# Side-chain requirements for a nanobody against a HEPN domain-containing protein

A surface that mixes charged and hydrophobic groups poses a double problem: a binder must cover the nonpolar atoms without stripping water from charges that it cannot pair. The site studied here, on a HEPN domain-containing protein from the Bacteroidota/Chlorobiota group, was of this kind, with helices bearing lysine, carboxylates and tryptophan beside a largely hydrophobic loop.

Target sequence: MNKSIDDLIKYRIERAFETLADARILADNSSWNSCINRLYYASFYCINALLIKNNIRTHTHNGCKSKFHAEFVKTGIIDKNFGKLYSDLFDWRQEGDYADFIAFDQTTVVPLLEQTENLIKAIEKLLK

Starting nanobody (VHH): QVQLVESGGGLVQAGGSLRLSCAASGRTSSLDAVGWFRQAPGKEREIVGAIILIYDSIYYADSVRGRVTISRDYAQNTVYLQMNSLKPEDTAVYYCAAADYVRLIRIYRPEEYDYWGQGTQVTVSS

Co-folded model of the target and the binder:
Amino acid sequence: MNKSIDDLIKYRIERAFETLADARILADNSSWNSCINRLYYASFYCINALLIKNNIRTHTHNGCKSKFHAEFVKTGIIDKNFGKLYSDLFDWRQEGDYADFIAFDQTTVVPLLEQTENLIKAIEKLLK
Amino acid sequence: QVQLVESGGGLVQAGGSLRLSCAASGRTSSLDAVGWFRQAPGKEREIVGAIILIYDSIYYADSVRGRVTISRDYAQNTVYLQMNSLKPEDTAVYYCAAADYVRLIRIYRPEEYDYWGQGTQVTVSS
């Protein structure tokens, strides 16, 4: 029983890294919006693993974001800069009119890839 | 508590280049973003480009894409706007702005920025 929960957590982290690798391929092909979408899901998978490890149940993307901030970011367990990163990636999914004003390129997206990798690694360390 | 001073404006011929500087002083360690805005006569202030400092991620207005570059000297608390292939339509007062916090999807909005420089005039002659 404990083994199946630990296996689920490991699977979520593996999925996070696989999704990050997909995002990197998309960035290499200049698919900027798709890349950022993948960065959101990579972040979501590792945050979901952290919530599962801590017996925190969520049913929605909004619920996941709220619990992550309340339990890990506001408490200082996770650096506030990673909290901002997840919120910014979450907002990207919701679409807005910013796409009418801002052009995306590698100077936008490559730093976000690096920050997302750092988030996944920070959560992986907490799961040990 | 943050003061911003722009420099580098002036008169330039169409097709020319100009480099603007924004020097920040005061409590700069808590800044989330620095942005460049411009305002032409009779128009609203609009984004040129911005940097989210904690990501080192740079964003450009679609209207200037490929013609401008933002860079920074973190040690000197200075952000630069390099403008190339200037057109008469680029004539405006250029403002440096900084925010304590800004959501990424709102980075283009002047009302999200807490601190403003006094502006520097850029005039592009035909």

Residues are numbered sequentially along each chain, not by an antibody scheme. Mutations fell in the binder's CDR2 (within positions 52–59) and CDR3 (within 101–108), and each trial was made from and compared with the baseline, the best design up to that point. All structures were predicted, and every effect was obtained by comparing modelled interfaces rather than by experiment.

(1) The CDR2 mutation S57→A was predicted to improve binding and became the baseline. Serine had hydrogen-bonded to the backbone of target T108 and touched P111, whereas alanine rested against both. Nearby, binder I58 gained a hydrogen bond to target T107, although the framework lost two backbone bonds to the target loop. A methyl group may have fitted this helix face better than a hydroxymethyl group.

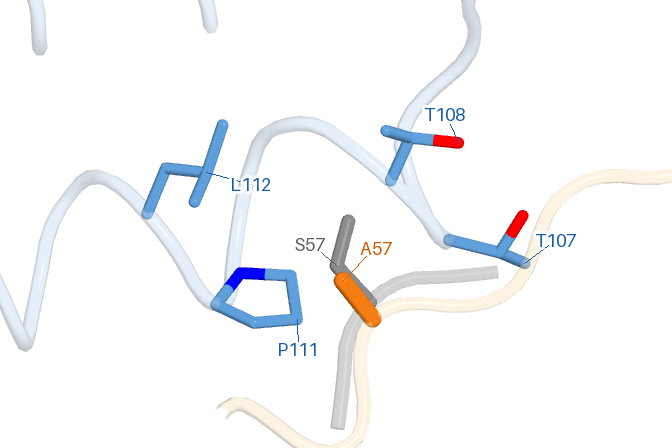
S57→A beside target T107, T108, P111 and L112, with the old side chain gray, the new one orange and target residues blue. These views use one predicted model apiece and draw its polar contacts as dashes; the description keeps to bonds found in a majority of the models.

(2) In CDR3, I105→S was predicted to be strongly deleterious and was discarded. Isoleucine had lain against target D91 and W92, while serine hydrogen-bonded to target E95 and touched Y98. In this background, the new bond apparently did not repay the lost packing.

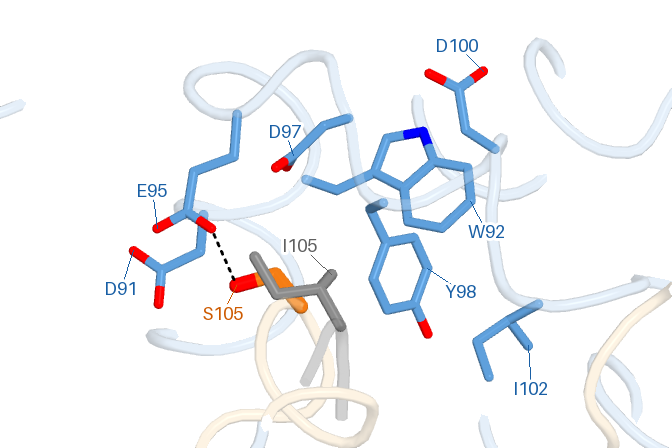
I105→S with target D91, W92, E95 and Y98.

(3) Y108→K was predicted to be neutral, leaving the baseline unchanged. The tyrosine's contact with target D100 gave way to one between lysine and target I102, suggesting that an aromatic ring was not essential at this CDR3 position.

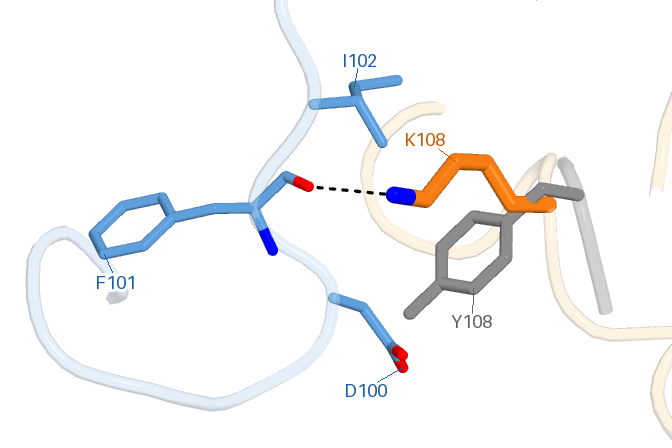
Y108→K with target D100, F101 and I102.

(4) With L104→Y, the model found the nanobody far less likely to bind. Leucine had fitted against target D88, W92 and T108, with its backbone hydrogen-bonded to D88. The variant could not be placed reliably, so crowding by the larger ring remained only a possible explanation.

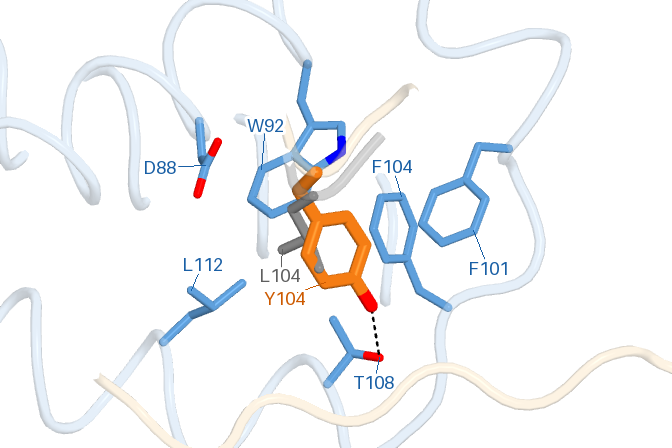
L104→Y with target D88, W92, T108 and L112.

(5) I54→T + L104→A + I105→S was predicted to be beneficial, and all three were carried forward. Threonine preserved the contacts with target N81 and K84. Alanine kept those with target D88 and W92 but no longer reached T108, which binder Y59 now touched along with target W92. Serine again hydrogen-bonded to target E95. Because I105→S alone had fared so poorly, its effect seemed to depend on one or both companion mutations.

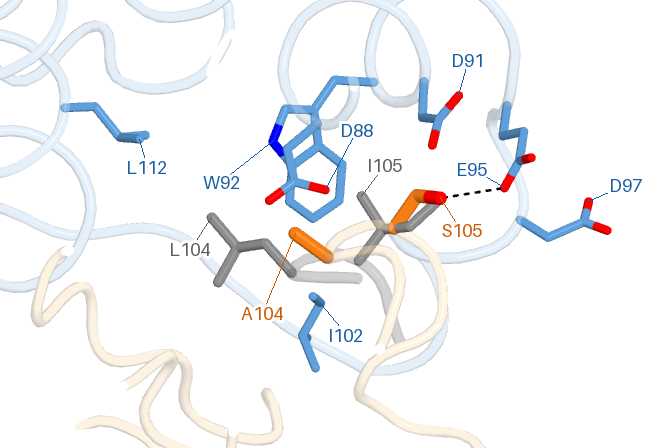
L104→A + I105→S with target D88, D91, W92 and E95.

(6) A57→L + R103→Y + S105→Y was predicted to impair binding severely, and no dependable binding mode emerged. The mutations removed the arginine's salt bridges to target D91 and E95 and the serine that bonded to E95, while adding bulk beside target T108. Lost charge pairing, crowding or both could have been responsible.

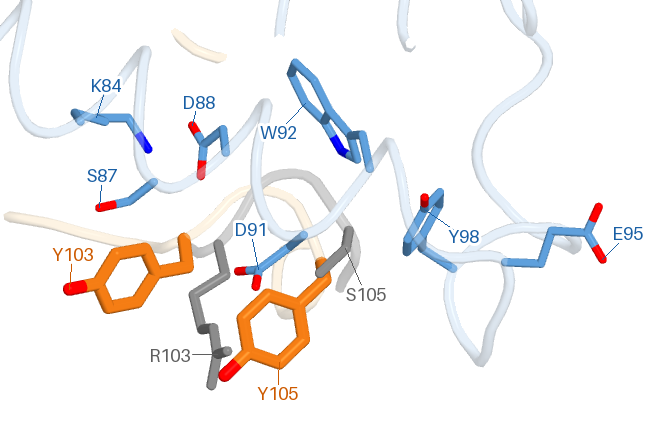
R103→Y + S105→Y with target D88, D91, E95 and Y98.

(7) The variant D56→N + Y59→L + I107→A was predicted to bind better and became the baseline. Leucine occupied the same largely hydrophobic patch as tyrosine, formed by target W92, I102, F104 and T108. Binder residue 56 still only grazed target T107 and P111, and alanine gave up a marginal contact with target I102. These small differences did not explain the gain or single out one mutation.

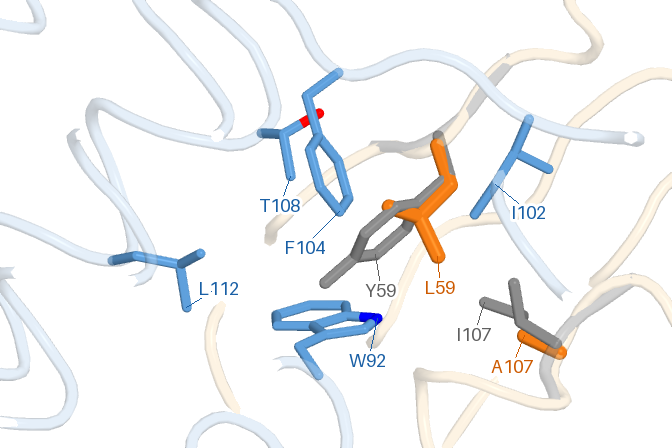
Y59→L + I107→A with target W92, I102, F104 and T108.

(8) A57→W + Y101→W + V102→L was predicted to be highly damaging. The tryptophan at 57 reached target W92, I102 and L112, the one at 101 added target S87, and leucine kept the backbone bond to target K84. However, binder I58 lost its backbone hydrogen bonds to target T107 and T108. Bulk at 57 may have levered the adjacent backbone away, at a cost that the extra contacts did not offset.

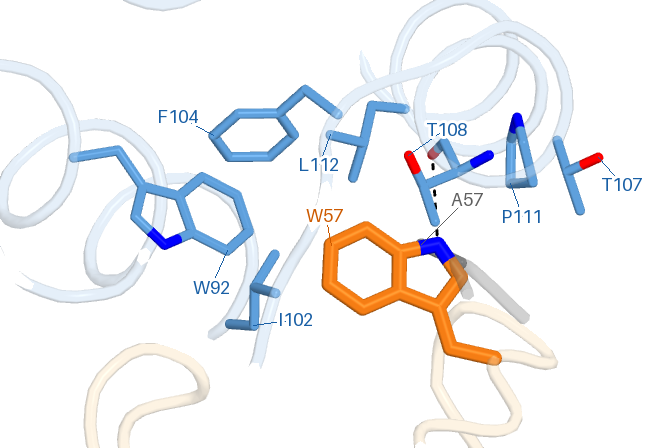
A57→W with target W92, I102, T107, T108 and L112.

(9) By the model, I58→N + R103→H + S105→M made binding less likely. Asparagine retained the backbone bonds and added a hydrogen bond to target T107. Histidine, shorter than arginine and mostly uncharged, did not reproduce the salt bridges to target D91 and E95, and E95 also lost its links to binder residues 105 and 106. Dismantling this polar network was a plausible cause.

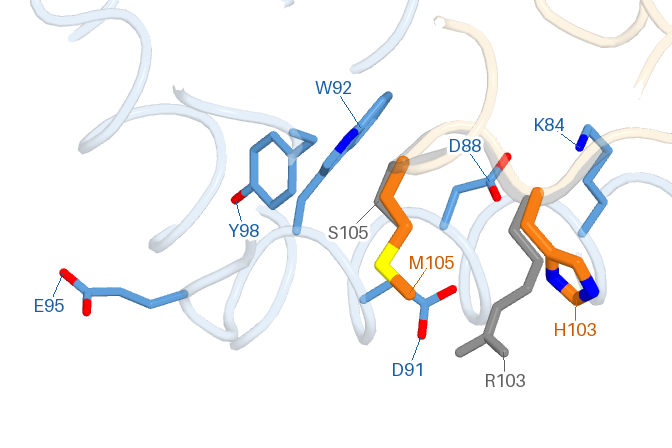
R103→H + S105→M with target D88, D91, E95 and Y98.

(10) Binding was predicted to be much worse with I52→R + Y101→F + S105→T. The new arginine paired with target D88 but brought a positive charge close to target K84, whose packing with binder residues 32, 54 and 101 weakened or vanished. Threonine lacked the serine's bond to target E95, and binder R103 lost its bridge to that glutamate. Repulsion and broken polar links may both have contributed.

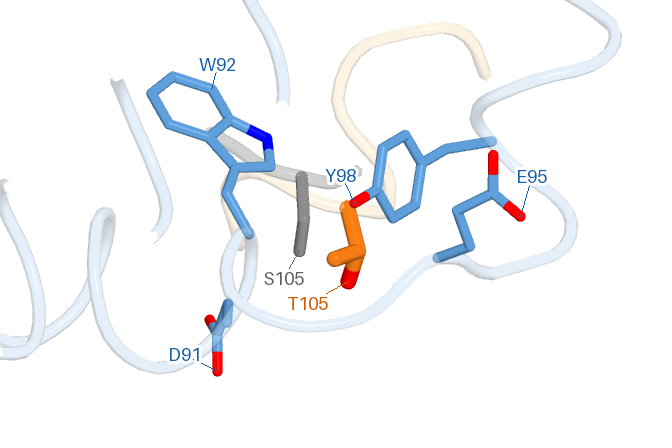
S105→T with target D91, W92, E95 and Y98.

(11) For A57→M + I58→S + Y108→H, the predicted effect was strongly deleterious. Histidine kept the contacts with target Y98 and F101. Methionine extended to target W92 and L112, while binder residue 58 lost its backbone bonds and binder L59 withdrew from target W92 and F104. The resemblance to trial 8 pointed to bulk at 57, although the neighbouring serine could also have mattered.

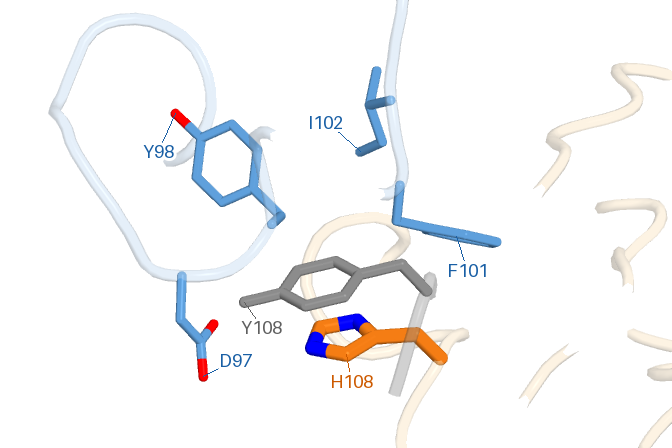
Y108→H with target D97, Y98, F101 and I102.

(12) I52→W + Y101→R + Y108→F was predicted to impair binding greatly, and the complex was left uncertain. In the baseline, binder I52 had brushed target K84 and binder Y101 had leaned on it, so bulk and positive charge there may have been unfavorable. The third mutation removed only a hydroxyl from the ring that had met target Y98 and F101.

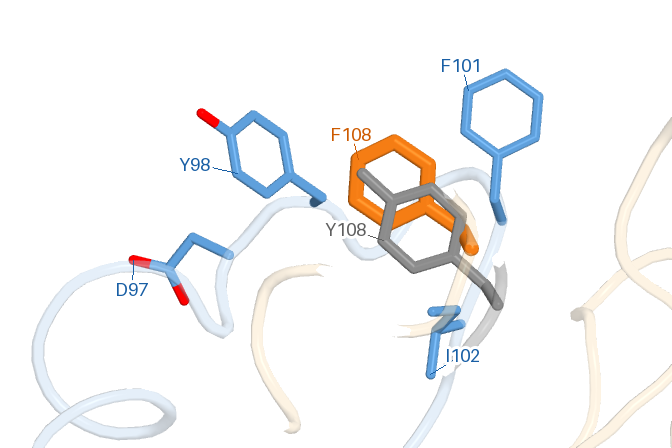
Y108→F with target D97, Y98, F101 and I102.

(13) The variant T54→I + Y101→L + Y108→R was far less likely to bind, by the model, which found no convincing orientation for it. The mutations replaced the threonine beside target N81 and K84 and the rings against target K84, Y98 and F101. Earlier complexes had accommodated isoleucine at 54 and lysine at 108, which cast suspicion on the loss of binder Y101 without isolating it.

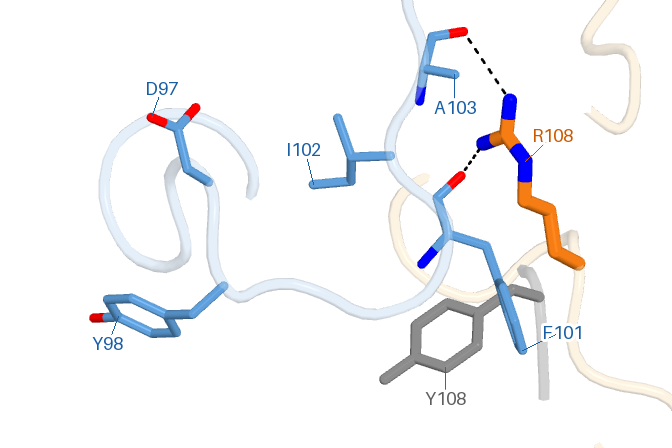
Y108→R with target D97, Y98, F101 and I102.

(14) L59→V + S105→Y + Y108→F was predicted to be damaging. The shorter valine retained target I102 and F104 but missed W92 and T108, and phenylalanine shifted from target Y98 and F101 to I102. Tyrosine touched target E95 without hydrogen-bonding to it, and binder R103 and R106 both lost their bridges to that residue. Hydrophobic coverage and charge pairing thus appeared to suffer together.

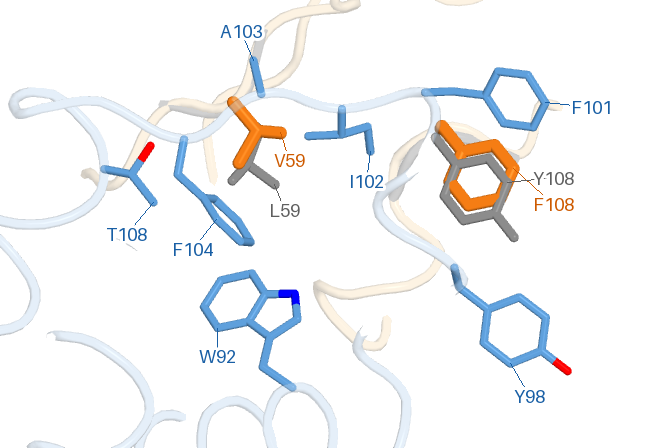
L59→V + Y108→F with target W92, Y98, F101, I102 and F104.

(15) T54→I + A104→L + S105→I, the reverse of trial 5, was predicted to bind worse. Residue 54 kept its partners and leucine regained target T108, but binder L59 lost target W92. Target E95 lost both its hydrogen bond from serine and its bridge to binder R103. The result supported the smaller residues as a set, perhaps because they left their neighbours room to engage.

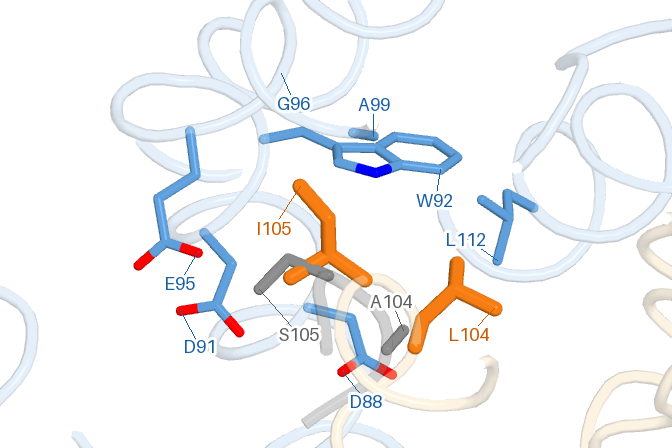
A104→L + S105→I with target D88, D91, W92 and E95.

(16) A large impairment of binding was predicted for T54→D + Y101→R + R103→I, which yielded no trustworthy complex. Two neutral neighbours of target K84 became charged, and isoleucine could not replace the salt bridges to target D91 and E95. An electrostatic mismatch seemed likely, but its source could not be resolved.

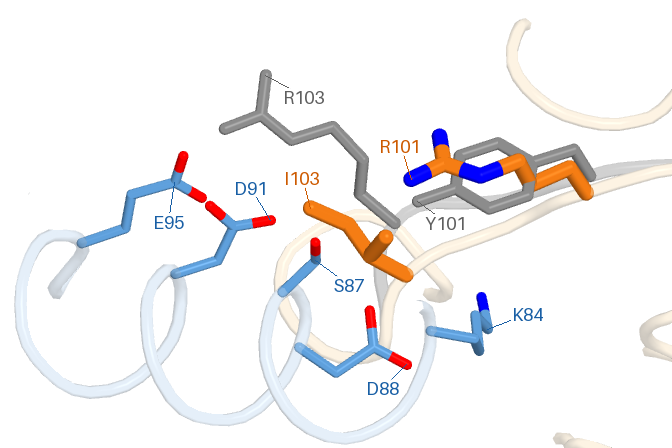
Y101→R + R103→I, laid onto the baseline's pose, with target K84, D88, D91 and E95.

(17) Y55→M + I58→N + A104→E was predicted to be severely deleterious, with no reliable placement on the target. Binder Y55 had contacted target K84, L85, L112 and Q115 and hydrogen-bonded to D88, a role that methionine was unlikely to fill. Glutamate introduced a negative charge where alanine had adjoined target D88 and W92. Either seemed a likelier cause than I58→N, which had preserved its backbone bonds in trial 9.

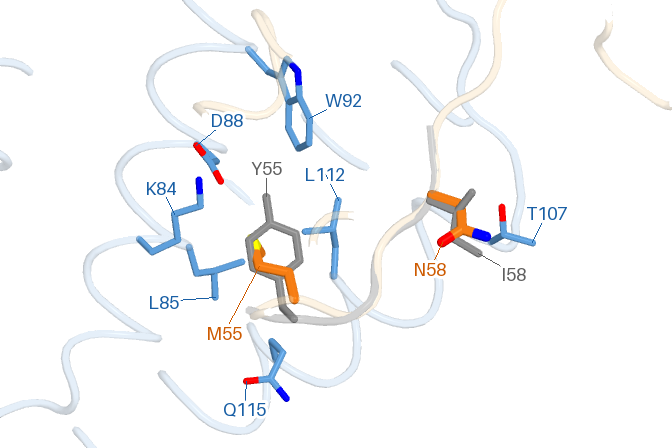
Y55→M + I58→N, laid onto the baseline's pose, with target K84, D88, T107 and L112.

The best design overall was that of trial 7, carrying I54→T + D56→N + S57→A + Y59→L + L104→A + I105→S + I107→A. It was predicted to bind far better than the starting nanobody, and its interface was modelled with confidence.

Final sequence: QVQLVESGGGLVQAGGSLRLSCAASGRTSSLDAVGWFRQAPGKEREIVGAIILTYNAILYADSVRGRVTISRDYAQNTVYLQMNSLKPEDTAVYYCAAADYVRASRAYRPEEYDYWGQGTQVTVSS

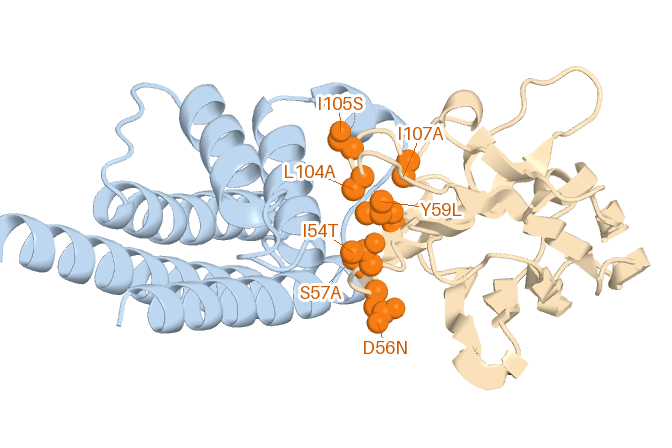
The whole final complex, with the target pale blue, the binder pale orange and side chains that differ from the start as orange spheres.

Taken together, the predictions favored a binder that paired the target's charges while keeping its own backbone close to the surface. Binder D32, T54 and Y101 surrounded target K84, binder Y55 supplied a ring and a hydroxyl at target D88, and binder R103, S105 and R106 engaged the acidic patch of target D91 and E95. Leucine at binder position 59 spanned the hydrophobic patch around target W92 and I102, and backbone hydrogen bonds from binder residues 58, 60, 62, 102 and 104 completed the fit.

The preferred binder had alanine at 57 and, as a group, threonine at 54, alanine at 104 and serine at 105, while position 108 tolerated lysine in the one background tested. The predictions disfavored tyrosine at 104, and serine at 105 introduced alone. On the weaker evidence of combined mutations, they also argued against bulk at 52 or 57, positive charge beside target K84, negative charge beside target D88, and replacement of binder Y55, Y101 or R103.